The target was a barstar family protein from Sphingomonas, possibly a single domain of it. Its site combined an exposed loop with neighbouring helices, presenting several aspartates among aromatic and aliphatic side chains. All structures and binding effects described here were computed predictions and should not be taken as experimental results.

Target sequence: MNAITLDARGWREFRDIYAALLPALGAPDWHGPNLDAVYDALVAGHYRVALPLVVTIRDTASASEAVRAYLPRLVTVFDDARAQYGIDARLVIA

Starting binder, an 85-residue helical minibinder: WETIYKAIKEIIESGDDGEMVELSEEIIKKIIELLKEKLNRKNLEPENIELIEELIEFFENLLKNPGPMTVSELKESLKSLKEVL

The predicted pose of the binder on its target:
Amino acid sequence: MNAITLDARGWREFRDIYAALLPALGAPDWHGPNLDAVYDALVAGHYRVALPLVVTIRDTASASEAVRAYLPRLVTVFDDARAQYGIDARLVIA
Amino acid sequence: WETIYKAIKEIIESGDDGEMVELSEEIIKKIIELLKEKLNRKNLEPENIELIEELIEFFENLLKNPGPMTVSELKESLKSLKEVL
């Protein structure tokens, strides 16, 4: 089990999410800061973290409303990759 | 997209910001293809639609009216493409 914890304190914009998430996943330099890029990378195996993977995002109450509204879409991307291709990765909001 | 990103990055890294470079017709066509495909993706972010459409128009015009651009302009284009691809 590879477990990653990210702290959402101070996240105000969508770019703040990806600034933390992409380095933690070891994403390649061509990886864009968008949901479809995450889906594609999960399915294609472009991240440098071992599966099974759990990403936990903590302290989301301290993030902006825009970020809090966006994060469930990112949870869904991980869930979809798992449901459609068996990619044993999940992102959870704690 | 990885292949296109790397090809453009190599062009950028081989020149100074003011140098003129020209993208091949093949690369431009592939960029347009990738952008149009993104408009049909389940996870398409509404926030990116306008930028994707602007990029498609830009590259379609470049395909019709080929010409060089500066390395600096190509860097800006790559940054915009990465935002949505």
């Amino acid at each position: 089990m590879n477990a990653i914890t990210l702290d959402a304190r101070g996240w105000r914009e969508f770019r703040d999410i990806y600034a933390a998430l992409l380095p933690a996943l070891g994403a390649p330099d061509w990886h864009g800061p968008n949901l479809d890029a995450v889906y594609d990378a999960l399915v294609a195996g472009h991240y440098r973290v071992a599966l099974p993977l759990v990403v936990t995002i903590r302290d989301t109450a301290s993030a902006s409303e825009a970020v809090r509204a966006y994060l469930p879409r990112l949870v869904t991307v991980f869930d979809d990759a798992r449901a459609q291709y068996g990619i044993d990765a999940r992102l959870v909001i704690a | 997209w990885e292949t296109i990103y790397k090809a453009i990055k190599e062009i950028i890294e081989s020149g100074d910001d003011g140098e003129m470079v020209e993208l091949s017709e093949e690369i431009i066509k592939k960029i347009i293809e990738l952008l149009k495909e993104k408009l049909n993706r389940k996870n398409l972010e509404p926030e990116n639609i306008e930028l994707i459409e602007e990029l498609i128009e830009f590259f379609e015009n470049l395909l019709k009216n080929p010409g060089p651009m500066t390395v600096s302009e190509l860097k800006e284009s790559l940054k915009s493409l990465k935002e949505v691809l």

Each trial edited the best design so far, called the parent sequence.

Trial 1 made L85Q at the binder's C-terminus, where leucine had grazed target N34 and A37. The prediction was far worse than for the parent sequence. The variant could not be placed reliably on the target, a larger effect than such light contacts explained.

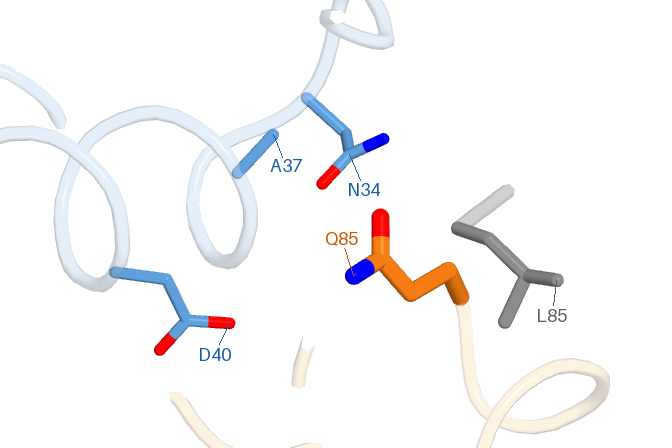
L85Q near target N34, A37 and D40, with the old side chain gray, the new one orange and target residues blue. In every panel, a dashed line is a polar contact in that particular model; the description keeps to bonds found in a majority of the models.

Trial 2 replaced the same leucine with a shorter amide, L85N. Bearing this edit, the binder was predicted to bind far less strongly. Its position was again uncertain. Both polar replacements suggested that leucine's hydrophobicity mattered, perhaps for anchoring the binder's own tail.

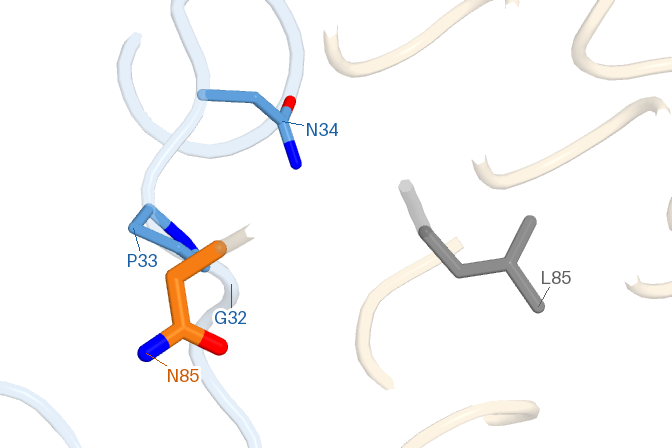
L85N laid onto the earlier design's pose, with target G32, P33 and N34.

Trial 3 made E2D in the binder's first helix, where glutamate had rested against target W30. Predicted binding deteriorated. Aspartate still touched W30, but it may have covered the ring less well or, being a poorer helix former, loosened the helix.

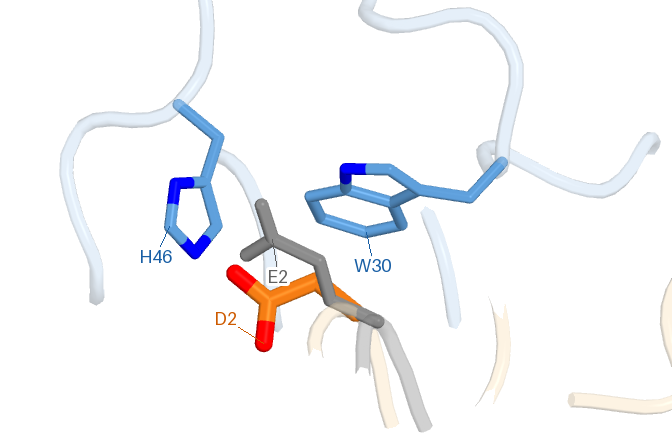
E2D with target W30 and H46.

Trial 4 combined Y5F and V84Y. Binder Y5 had lain against target D29 and W30, while V84 had brushed target N34. Carrying both edits, the modelled complex appeared far less stable. No dependable binding arrangement emerged, and the lost hydroxyl could not be separated from the added bulk as a cause.

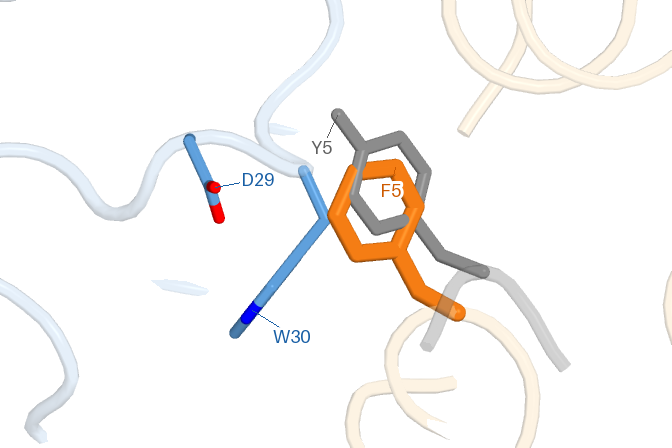
Y5F with target D29 and W30.

Trial 5 made E45D in the binder's central loop. Glutamate had touched target N34, L35 and Y70, hydrogen bonding to the L35 backbone and to Y70. The model indicated a stronger interface, and the edit was carried forward. Aspartate kept those hydrogen bonds while giving up the packing against Y70. Binder K38 gained a salt bridge to target D40, and binder N43 and P46 reached target V77 and R73, respectively. The shorter side chain probably let the loop settle closer.

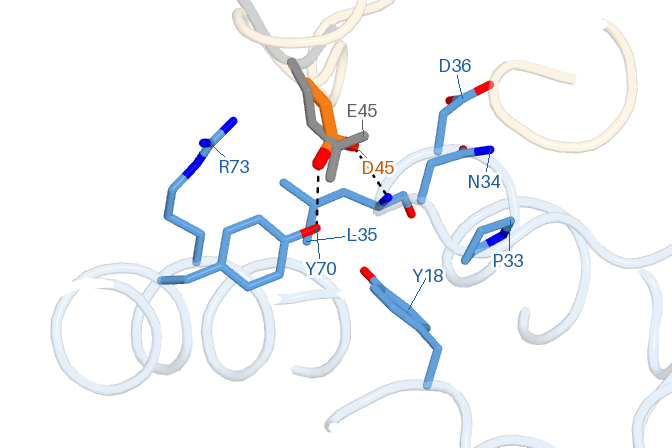
E45D with target N34, L35, Y70 and nearby residues.

Trial 6 paired Y5V with K38N. Binder Y5 had contacted target D29 and W30, and K38, in the second helix, had formed salt bridges with target D36 and D40. The pair was predicted to be far worse than the parent sequence, which kept only E45D. The model found no convincing placement. Losing either an aromatic ring or a complementary charge could have been responsible.

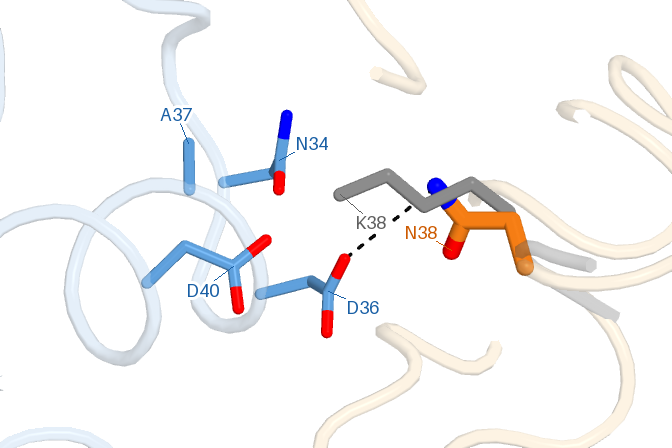
K38N with target N34, D36, A37 and D40.

Trial 7 made R41K in the central loop, where arginine had paired with target D36 and D40. With this edit, the binder was expected to bind with about the same strength, and the parent sequence was retained. Lysine preserved these salt bridges, although binder K38 lost its bridge to D40. Either positive side chain seemed to suit this acidic patch.

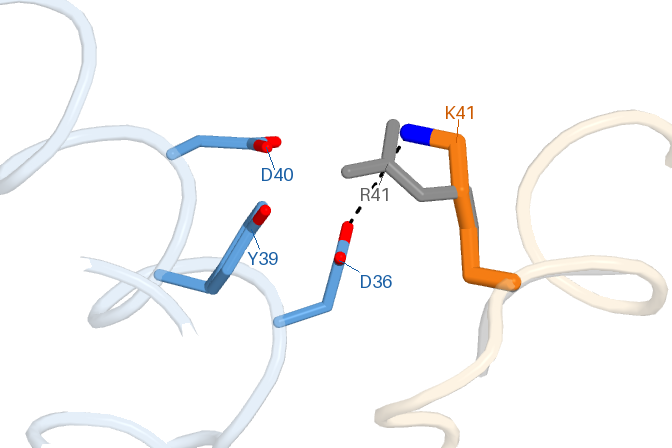
R41K with target D36, Y39 and D40.

Trial 8 made E47S in the binder's third helix. Glutamate had leaned on target F14 and formed a salt bridge with target R73. Computed binding weakened. Serine only skimmed F14 and could not supply the salt bridge, suggesting that this position benefited from length, negative charge or both.

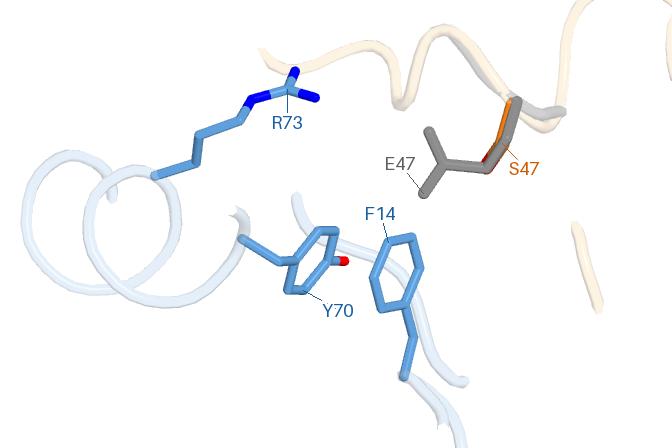
E47S with target F14, Y70 and R73.

Trial 9 reversed a charge with E25K, at a second-helix position that had made no lasting target contact. The modelled complex appeared about as stable as before, and the edit was not kept. Lysine also stayed clear of the target, which probably explained the tolerance. A hydrogen bond seen in the parent sequence between binder E2 and target W30 disappeared without evident cost.

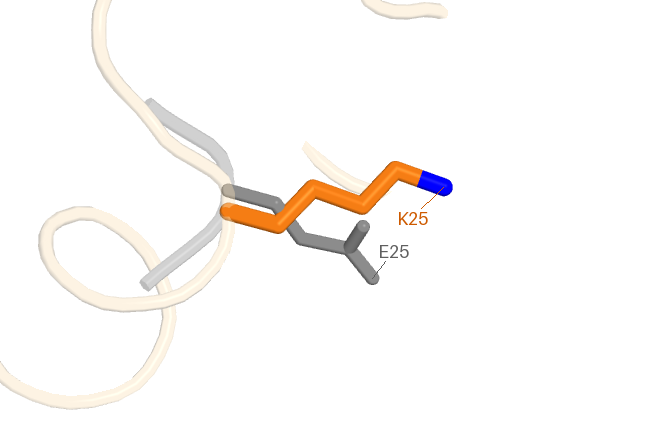
E25K, with no target residue close enough to be drawn.

Trial 10 made S14A in the first helix, where serine had sat away from the interface. The model indicated an essentially intact interface, and the parent sequence stayed unchanged. Alanine likewise made no steady contact, and losing the touch between binder P46 and target R73 seemed to matter little.

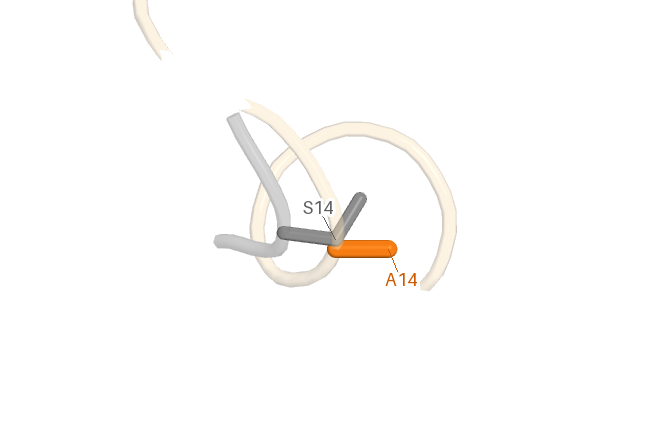
S14A, with no target residue close enough to be drawn.

Trial 11 made L44V in the central loop, where the leucine's backbone had hydrogen bonded to target R73. The prediction was worse than for the parent sequence. That bond vanished, as did the one between binder E2 and target W30. Valine branches close to the backbone and may have distorted the loop.

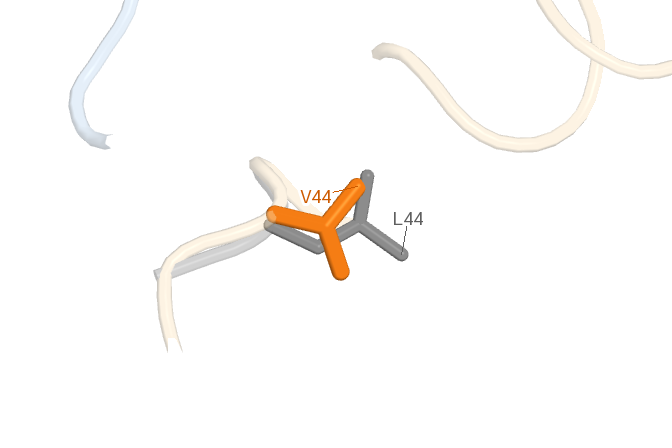
L44V, with no target residue close enough to be drawn.

Trial 12 made V84I in the binder's fourth helix, where valine had lightly touched target N34. Bearing isoleucine, the binder was predicted to bind less strongly. The light contact persisted, and binder E83 reached target P33. However, binder E2 lost its hydrogen bond to target W30, K38 its bridge to target D40, and K82 its contact with target H31. The extra bulk may have shifted how the binder sat.

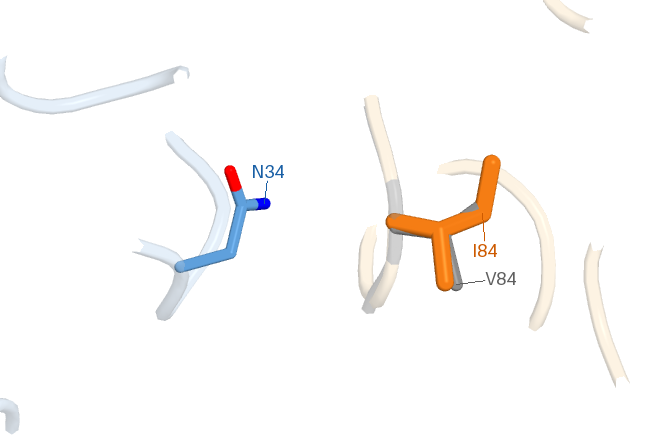
V84I with target N34.

Trial 13 combined K9R and D45H. Binder K9 had formed a salt bridge with target D29, and D45 had hydrogen bonded to target Y70 and the L35 backbone. Predicted binding deteriorated sharply. Arginine kept the D29 bridge, but histidine lost those hydrogen bonds and lay against target F14 and Y70 instead. Binder K38 also lost its bridge to target D36, and N43 its contact there. Histidine was the likelier cause, though neither edit was tested alone.

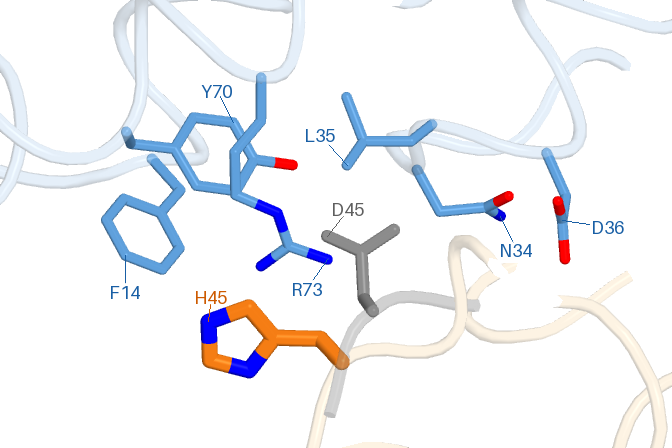
D45H with target F14, L35, Y70 and nearby residues.

Trial 14 combined E2T and E83K. Binder E2 had touched and hydrogen bonded to target W30, while E83 had made a salt bridge to target R15 and a backbone hydrogen bond to target N34. Carrying the pair, the complex appeared less stable in the model. Threonine still touched W30 without the hydrogen bond, and lysine kept only the backbone bond. Reversing the charge beside R15 plausibly hurt, but so might shortening residue 2.

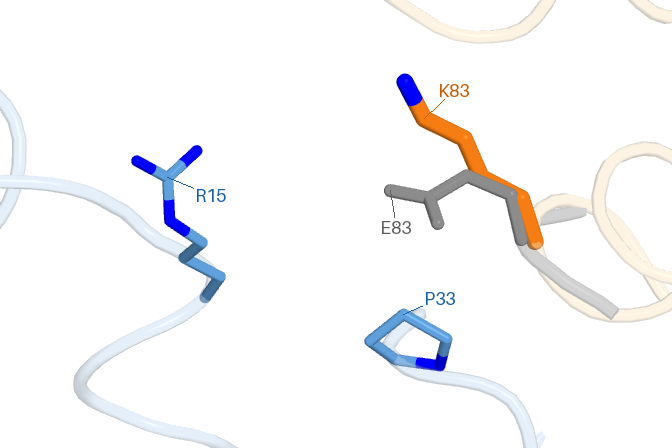
E83K with target R15 and P33.

Trial 15 paired N43E with V84I. Binder N43 had nestled against target L35, D36 and V77, and V84 had grazed target N34. The model indicated a much weaker interface. Glutamate reached target Y39 but brought its negative charge close to target D36 and D80, while I84 made a backbone hydrogen bond to N34. Since V84I alone had cost less, charge repulsion probably deepened the loss.

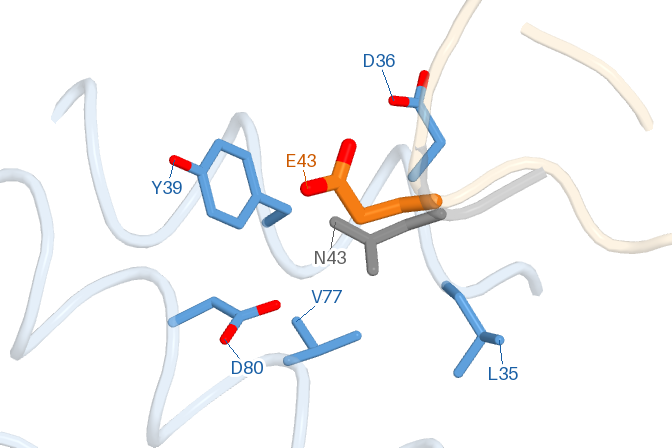
N43E with target L35, D36, Y39, V77 and D80.

Trial 16 combined N43H and S77T. Binder N43 had contacted target L35, D36 and V77, whereas binder S77, in the fourth helix, had made no steady target contact. The prediction was better than for the parent sequence, and both edits were carried forward. Histidine kept the old contacts and extended to target Y39, T76 and D80, hydrogen bonding to D80 and, backbone to backbone, to D36. Binder K38 lost its bridge to target D40, and T77 stayed off the interface. The ring's fuller fit was the likely benefit, although no variant separated the edits.

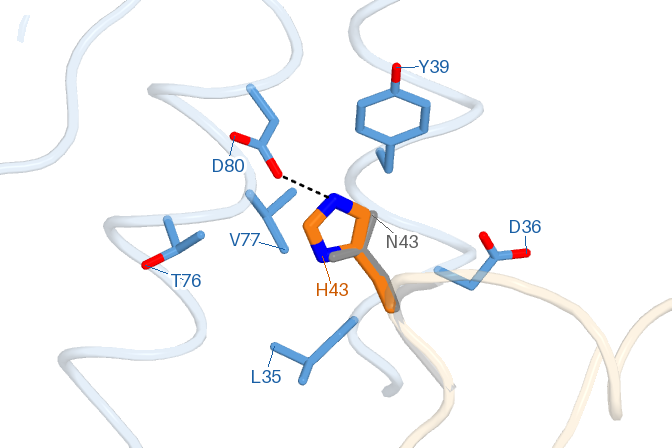
N43H with target L35, D36, Y39, T76, V77 and D80.

Trial 17 made N40K in the binder's second helix, where asparagine had formed no persistent target contact. With lysine there, predicted binding strength was about unchanged, and the edit was not kept. The new charge found no steady partner despite the acidic site.

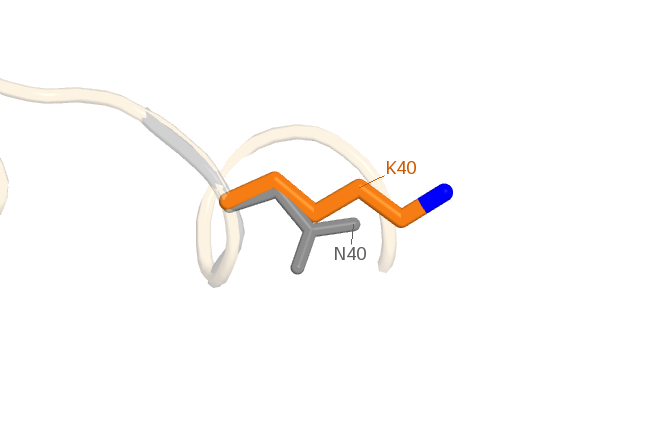
N40K, with no target residue close enough to be drawn.

The best design carried N43H, E45D and S77T. It was predicted to bind far better than the starting binder, with a confidently modelled interface.

Final sequence: WETIYKAIKEIIESGDDGEMVELSEEIIKKIIELLKEKLNRKHLDPENIELIEELIEFFENLLKNPGPMTVSELKETLKSLKEVL

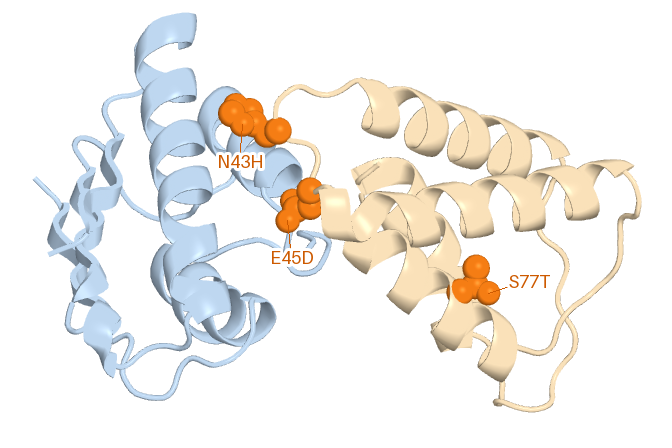
The final complex, with the target pale blue, the binder pale orange and side chains differing from the start as orange spheres.

The predictions favored an interface centred on the binder's loop. Position 45 suited a short carboxylate bonding to target Y70 and the L35 backbone. Position 43 appeared to suit histidine, filling the space among target L35, Y39 and V77 while bonding to D80. Leucine at 44 and glutamate at 47, the latter reaching target F14 and R73, were worth preserving.

Around that loop, the favored design matched target aspartates with positive side chains: K9 to D29, K38 to D36, K42 to D80, and R41, for which lysine also served, to D36 and D40. Binder W1, E2, Y5 and K82 gathered around target W30, and E83 held target N34 through its backbone. The predictions argued against shortening E2, enlarging V84 or replacing L85 with a polar amide and, on the less certain evidence of paired edits, against an acid at 43 or a ring at 45.